How do you grip a protein surface that mixes acidic side chains with exposed hydrocarbon and aromatic rings? Charges need partners if they are to give up their water, while nonpolar patches need a close fit. That is the problem posed by this helix-and-loop site on Rof, a transcriptional antiterminator from Gammaproteobacteria.

The target sequence: MISCDLHDYIEIACLYRYEVKIVLKSKVEWVGTAVTVEYDDDKRECLRLAVDAAECLVVLDTIERMQACQSNPHFDEVVF

The starting antibody Fv: VH: EVQLVESGGGLVQPGGSLRLSCAASGFTSEVNDDHWVRQAPGKGLEWVASIISQLNLKYYADSVKGRFTISADTSKNTAYLQMNSLRAEDTAVYYCARLVVIRDGDGNILSEYWGQGTLVTVSS VL: DIQMTQSPSSLSASVGDRVTITCRASQSKFVSFAWYQQKPGKAPKLLIYSTDKLDSGVPSRFSGSRSGTDFTLTISSLQPEDFATYYCQQDGGFGFPLTFGQGTKVEIK

All structures and binding effects described here are computed predictions, not measurements. Numbering runs sequentially along each chain. Antibody residues carry a VH or VL label, and unlabelled residues belong to the target.

At the start, VH CDR-H1 and CDR-H2 lie against the helix bearing Asp8, Glu11, Ile12, Leu15 and Tyr16. CDR-H3 covers the loop around Pro73, and VL CDR-L3 reaches Tyr9.

The first variant combines VH Asp33→Trp and VH Gly107→Thr. The aspartate hydrogen-bonds to Tyr16 and His74, while the glycine grazes Gln70. Predicted recognition of the target is far poorer, and no reliable pose emerges. A bulky indole cannot reproduce the carboxylate's hydrogen bonds, a plausible cause, though the threonine may contribute.

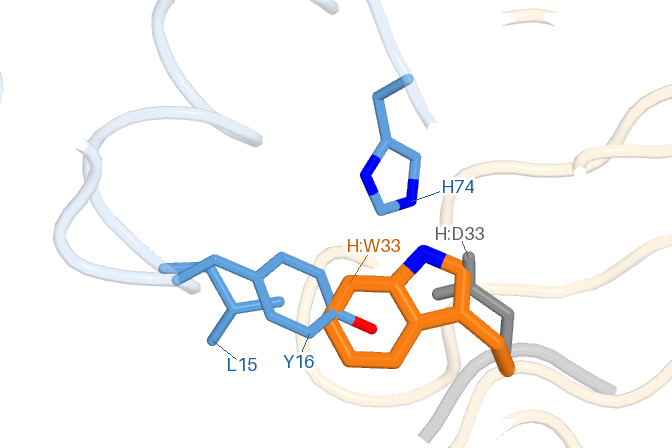
VH Asp33→Trp overlaid on the earlier pose near Leu15, Tyr16 and His74, with the old side chain gray, the new one orange and target residues blue. In every panel, a dashed line is a polar contact in that particular model; the text follows the consensus of the predictions, so the two can differ.

Next come VH Leu55→Tyr and VH Arg103→Ser. The leucine rests on Glu11, Ile12 and Leu15, and the arginine binds Glu19 and the Arg17 backbone. Per the model, binding moves downward, with no dependable pose. Serine gives up the charge and tyrosine may fit the helix poorly, but the effects cannot be separated.

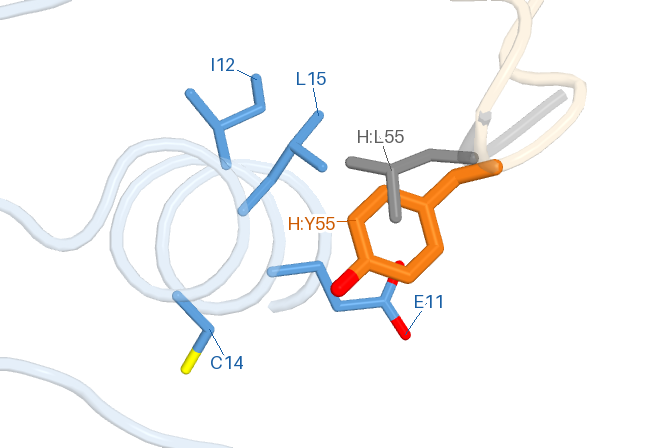
VH Leu55→Tyr beside Glu11, Ile12 and Leu15.

VH Leu57→Lys and VH Leu110→Ala replace a leucine touching Asp8 and Ile12 and another touching Pro73. In this binder, the pair boosts predicted binding and is carried forward. The lysine forms salt bridges with Asp8 and Glu11, and the alanine still reaches Pro73. VH Tyr59 gains packing on Asp8 and VL Tyr49 on Asn72 and Pro73, although VH Arg103 loses its bridge to Glu19. A positive charge beside two acids is an appealing explanation, but the smaller alanine may also let the loop settle closer.

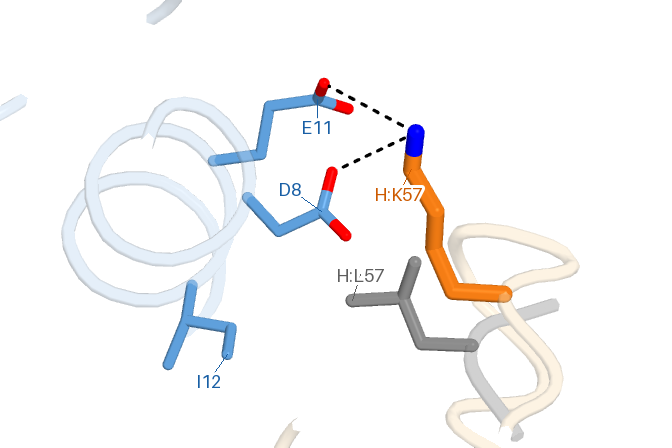
VH Leu57→Lys with Asp8, Glu11 and Ile12.

That design now receives VH Ile52→Pro, at a contact with Ile12, and VH Lys57→Arg, at the new salt bridges. The binding outlook is likely negative. Both the Ile12 contact and the bridges survive, but arginine no longer packs on Asp8, and VL Thr51 loses a hydrogen bond to Asp76. Proline may distort CDR-H2, or the broader arginine may sit less well.

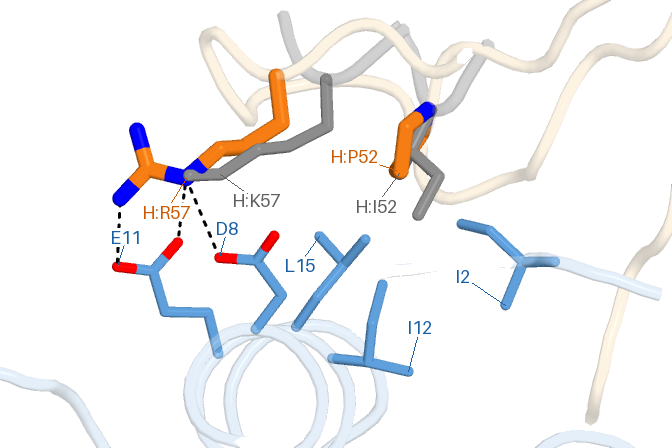
VH Lys57→Arg and VH Ile52→Pro near Asp8, Glu11 and Ile12.

Another variant brings together VH Val31→Pro, VL Phe94→Gly and VL Gly95→Pro. In the best design so far, the valine lies on Leu15 and Tyr16, the phenylalanine only brushes Ser3, and the glycine's backbone bonds to Tyr9. Modelled recognition is better, and all three mutations are kept.

VH Pro31 retains the valine's contacts, and the neighboring VH Asn32 gains a backbone hydrogen bond to Tyr16. VL Gly94 skims Tyr9 and VL Pro95 trades the Tyr9 bond for packing on Asp5, while VH Arg103 loses a bond to Gln70. Proline restricts backbone motion, so either loop may now be better held in its binding shape.

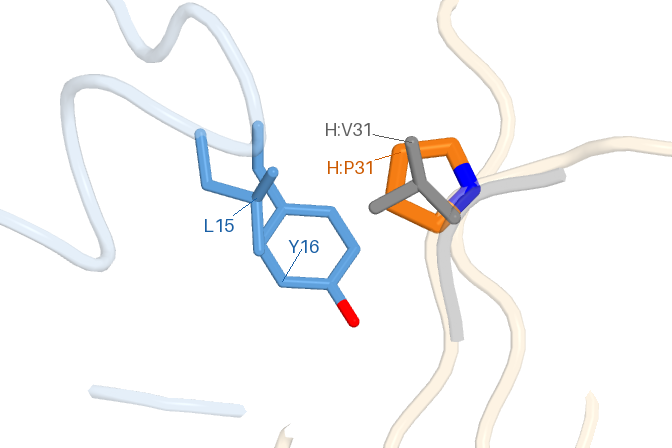
VH Val31→Pro against Leu15 and Tyr16.

VH Pro31→Thr then changes that Leu15 and Tyr16 contact again, along with VL Tyr49→Phe, a framework position lying on Asn72 and Pro73. Computed binding falls relative to the best design so far. Threonine keeps both contacts and VH Asp33 gains packing on Tyr16, but the VH Asn32 backbone bond disappears. The phenylalanine touches Ser71 and Asn72, leaving Pro73. Either loss could matter.

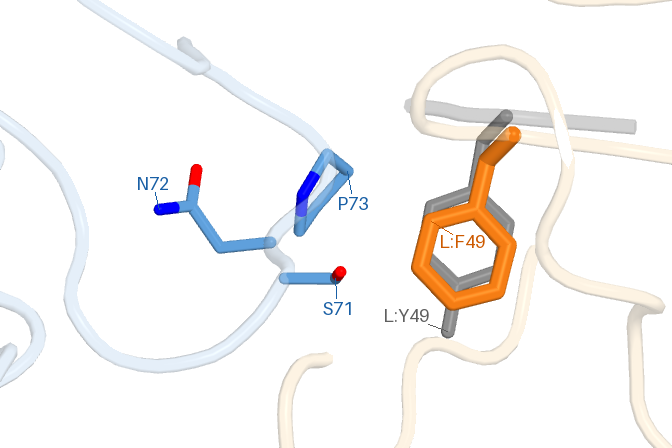
VL Tyr49→Phe beside Ser71, Asn72 and Pro73.

The next variant carries VH Tyr59→Glu, VH Gly107→Asp and VL Lys29→Phe. The tyrosine hydrogen-bonds to and packs on Asp8, while the glycine and lysine lightly touch Gln70 and Val79, respectively. These mutations sharply reduce predicted binding. The antibody adopts a different pose, with VH Glu59 pairing with Arg17, VH Asp107 near Asp8, and VL Phe29 on Arg48 and Glu55. A carboxylate facing Asp8 would plausibly destabilize the original arrangement.

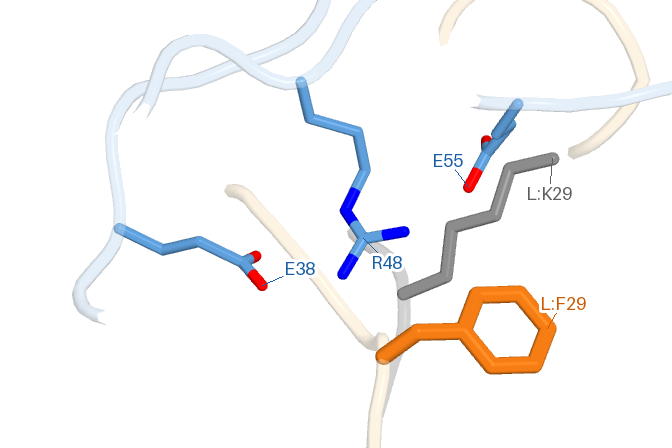
VL Lys29→Phe near Glu38, Arg48 and Glu55, with the old binder overlaid on the new pose.

VH Leu55→Phe, VH Val101→Tyr and VL Lys29→Tyr introduce aromatic rings. The leucine sits on Glu11, Ile12 and Leu15, the valine among Tyr16, Tyr18 and Pro73, and the lysine at the edge by Val79. The binding outlook is likely very negative, and the model finds no convincing pose. Crowding at the two already packed VH positions is a reasonable guess.

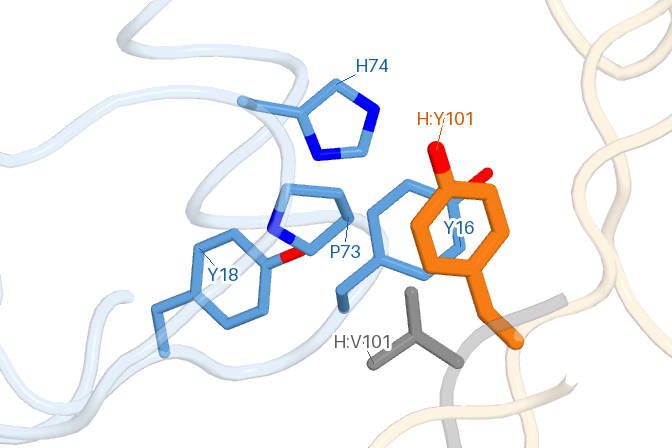
VH Val101→Tyr among Tyr16, Tyr18, Pro73 and His74.

VH Leu55→Lys puts a charge at the same helix contact. It comes with VL Lys29→Ala, by Val79, and VL Pro95→Tyr, which replaces the packing on Asp5. Predicted recognition is much poorer. The new lysine scarcely reaches Glu11, and the alanine makes no lasting contact. The tyrosine finds Leu6 and the Val79 backbone, but the VH Asn32 backbone bond and the bridge from VH Lys57 to Glu11 are lost. Despite the nearby acid, VH position 55 seems better suited to covering Ile12 and Leu15.

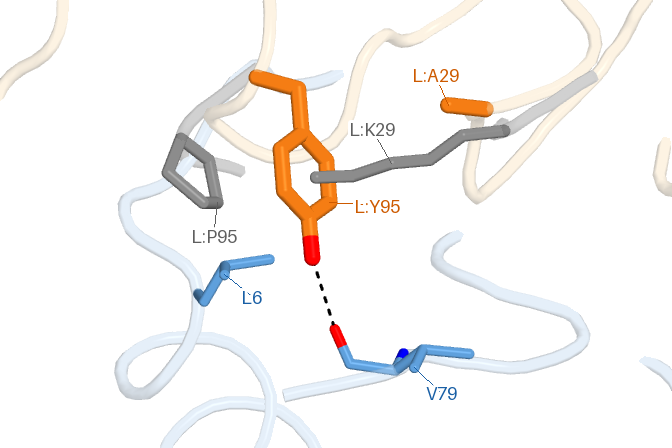
VL Pro95→Tyr and VL Lys29→Ala near Leu6 and Val79, with the old binder overlaid on the new pose.

VH Pro31→Val restores the original residue over Leu15 and Tyr16, together with VH Tyr59→Val at Asp8 and VL Lys29→Leu by Val79. Per the model, binding moves downward. VH Val31 packs as before, but the other two new residues make no persistent contact. As with threonine at VH position 31, the VH Asn32 backbone bond goes, hinting that proline helps position it. Losing the Asp8 contact probably costs something too.

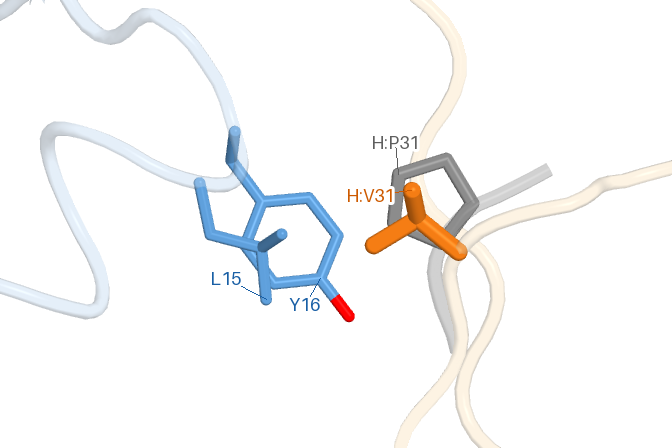
VH Pro31→Val against Leu15 and Tyr16.

Next are VH Asp33→Ser, VH Tyr59→Phe and VH Leu99→Phe. The aspartate bonds to Tyr16 and His74, the tyrosine bonds to Asp8, and the leucine lies on Pro73 and His74. This combination greatly reduces predicted binding and leaves no trustworthy pose. It removes a carboxylate and a hydroxyl used in hydrogen bonds while enlarging a packed side chain, so several causes are possible.

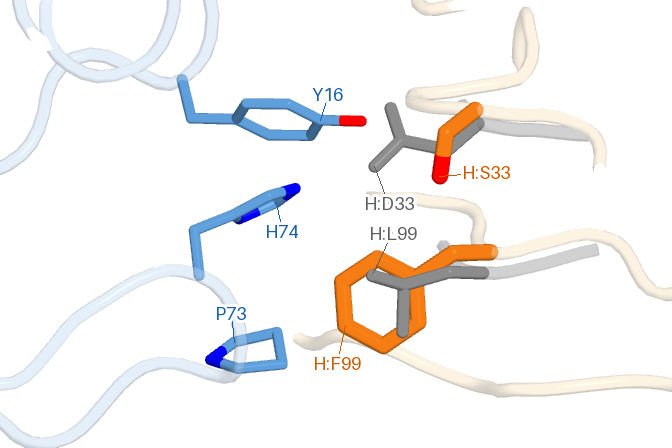
VH Leu99→Phe and VH Asp33→Ser overlaid on the earlier pose near Tyr16, Pro73 and His74.

VH Ile52→Leu and VL Lys29→Arg are conservative swaps at the contact with Ile12 and the faint one with Val79. The binding outlook is likely negative. Leucine still packs on Ile12, and arginine has no stable partner. The contacts offer little explanation, though isoleucine's branching may fit better than either leucine or proline.

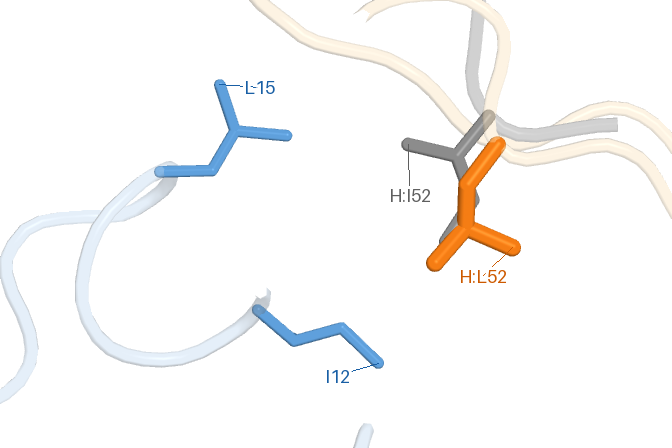
VH Ile52→Leu beside Ile12 and Leu15.

VL Ser32→Glu and VL Gly92→Val enlarge two small residues. The serine skims the loop from Asn72 to Phe75, and the glycine skims Tyr9. Modelled recognition is poorer. The glutamate lands near Asp76, the valine brushes Tyr9 and His74, and the pose shifts. VL Ser50 gains a bond to the Asn72 backbone, but VL Val31 leaves Tyr9 and Phe75, and the VH Asn32 backbone bond is lost. Charge repulsion and added bulk could both be responsible.

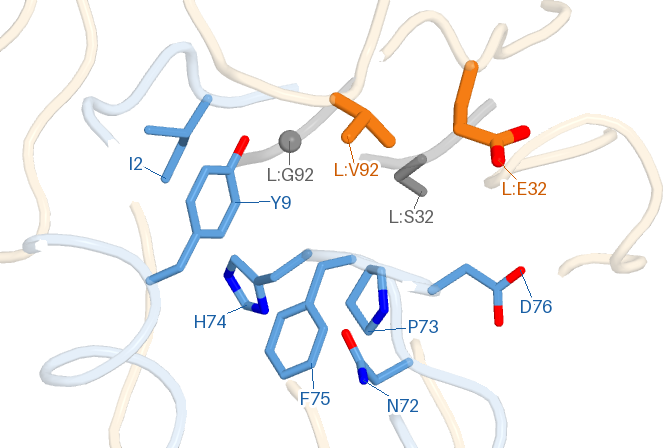
VL Ser32→Glu and VL Gly92→Val near Tyr9, His74, Phe75 and Asp76.

Another variant combines VH Lys57→Asn, VH Asn108→Ala and VL Phe96→Val. The lysine bridges Asp8 and Glu11, the asparagine touches Tyr18 and bonds to the Ser71 backbone, and the phenylalanine rests on Leu6. Computed binding drops steeply, and the pose is unresolved. Shortening all three side chains probably removes support from several parts of the interface at once.

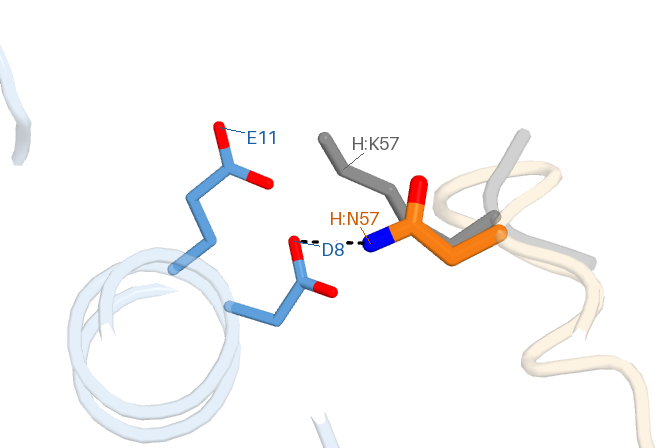
VH Lys57→Asn near Asp8 and Glu11.

VH Lys57→Tyr changes the same salt-bridging residue, this time with VH Leu99→Trp over Pro73 and His74. The pair strongly reduces predicted binding. Both rings pack against their neighbors, VL Gly94 gains a backbone bond to Tyr9, and VL Pro95 reaches Ile12, but the salt bridges are gone. Extra contact apparently cannot offset the lost charge, the bulkier tryptophan, or both.

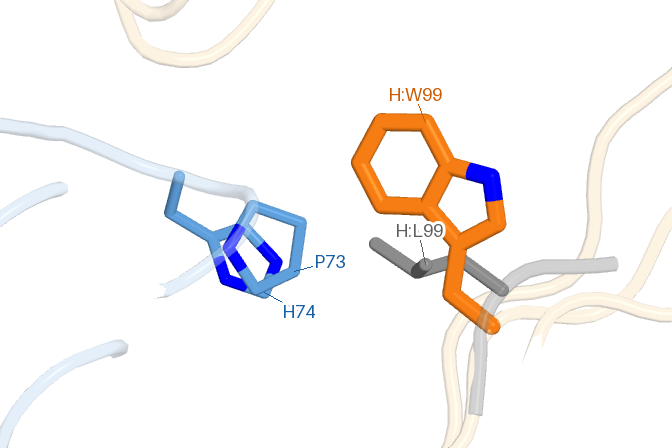
VH Leu99→Trp against Pro73 and His74.

VH Leu99→Phe returns at the Pro73 and His74 contact, paired with VL Gly94→Leu, where glycine just reaches Tyr9. The binding outlook is likely very negative. Phenylalanine keeps both contacts and the new leucine packs on Asp5, so no obvious lost interaction explains the result. Every variant with a ring at VH position 99 fares much worse, suggesting limited room, although none tests it alone.

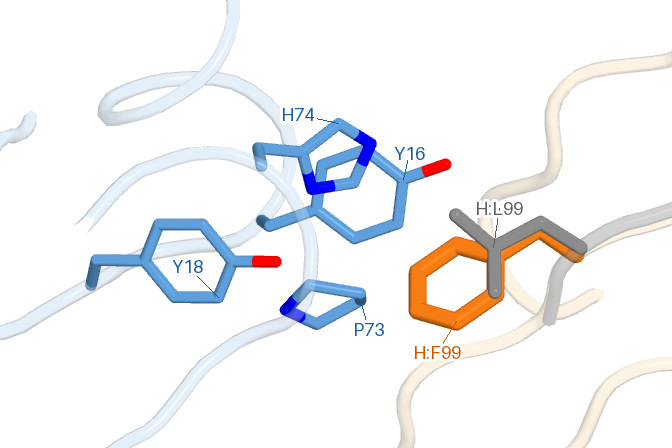
VH Leu99→Phe among Tyr16, Tyr18, Pro73 and His74.

VH Tyr59→Val again replaces the Asp8 partner, now alongside VL Gly94→Thr near Tyr9. Predicted recognition is poorer. Threonine packs on and hydrogen-bonds to Asp5, while valine again makes no sustained contact. The new bond may not repay the loss at Asp8, or CDR-L3 may prefer glycine's flexibility here.

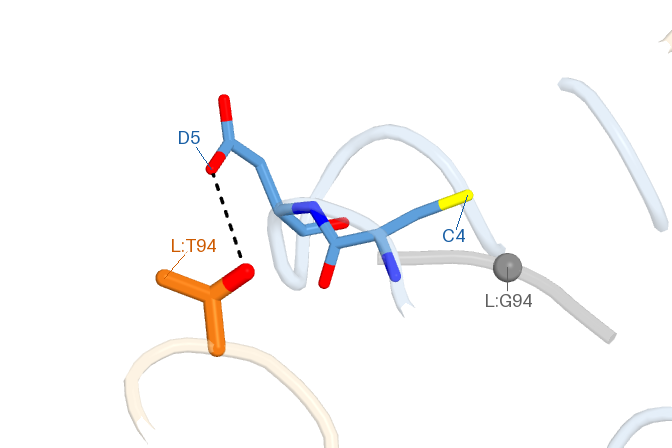
VL Gly94→Thr near Cys4 and Asp5, with the old binder overlaid on the new pose.

VH Asn32→Tyr and VH Asp106→Gly alter a residue whose backbone bonds to Tyr16 and one that grazes Gln70. Per the model, binding moves upward, and both mutations are kept. Their contacts are unchanged and do not explain the gain. Tyrosine might steady CDR-H1, while glycine might ease the CDR-H3 turn or help by removing negative charge near an acidic target.

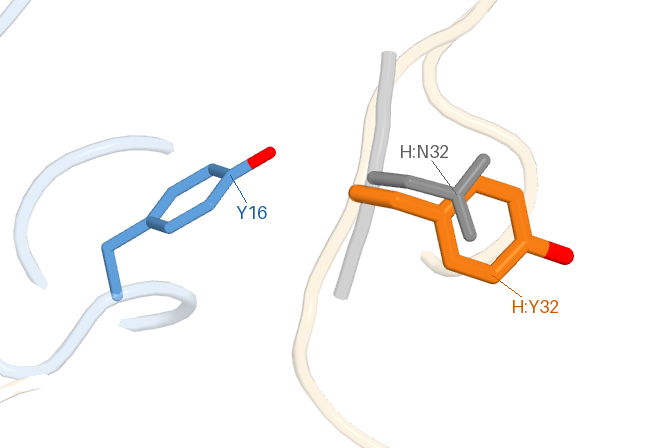
VH Asn32→Tyr beside Tyr16.

This is the best design overall, carrying VH Pro31, Tyr32, Lys57, Gly106 and Ala110, plus VL Gly94 and Pro95. Its predicted binding is far better than at the start, and the modelled interface is moderately confident.

The final sequence: VH: EVQLVESGGGLVQPGGSLRLSCAASGFTSEPYDDHWVRQAPGKGLEWVASIISQLNKKYYADSVKGRFTISADTSKNTAYLQMNSLRAEDTAVYYCARLVVIRDGGGNIASEYWGQGTLVTVSS VL: DIQMTQSPSSLSASVGDRVTITCRASQSKFVSFAWYQQKPGKAPKLLIYSTDKLDSGVPSRFSGSRSGTDFTLTISSLQPEDFATYYCQQDGGGPFPLTFGQGTKVEIK

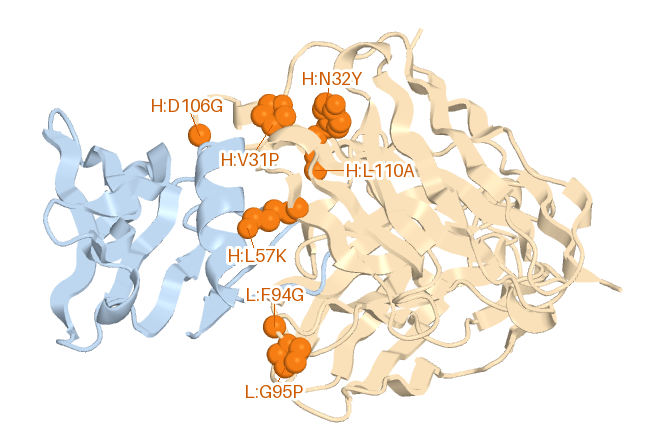
The final complex, with the target pale blue, the binder pale orange and side chains that differ from the start shown as orange spheres.

So what does this site want? Mutations always come in groups here, which makes individual preferences inferences. Along the helix, the predictions favor a positive charge, with lysine at VH 57 facing Asp8 and Glu11, and a hydrogen-bonding tyrosine at VH 59 for Asp8. They favor aliphatic cover for Ile12 and Leu15 from VH Ile52, Leu55 and Pro31. Tyr16 takes hydrogen bonds from the CDR-H1 backbone and from VH Asp33, which also engages His74.

Around Pro73, the favored residues are the modestly sized VH Leu99, Val101 and Ala110, with VL Tyr49 alongside. VH Arg103 and Asn108 provide polar links to Glu19, Gln70 and Ser71 in the final model. On the light chain, VL Val31 covers Tyr9 and Phe75, VL Asp91 bonds to Tyr9, VL Ser50 bonds to Asp76, and CDR-L3 does well with Gly94 and Pro95.

The predictions argue against aromatic rings at VH 33, 55, 99 and 101, against new acids facing Asp8 or Asp76, and against trading established salt bridges or hydrogen bonds for extra bulk.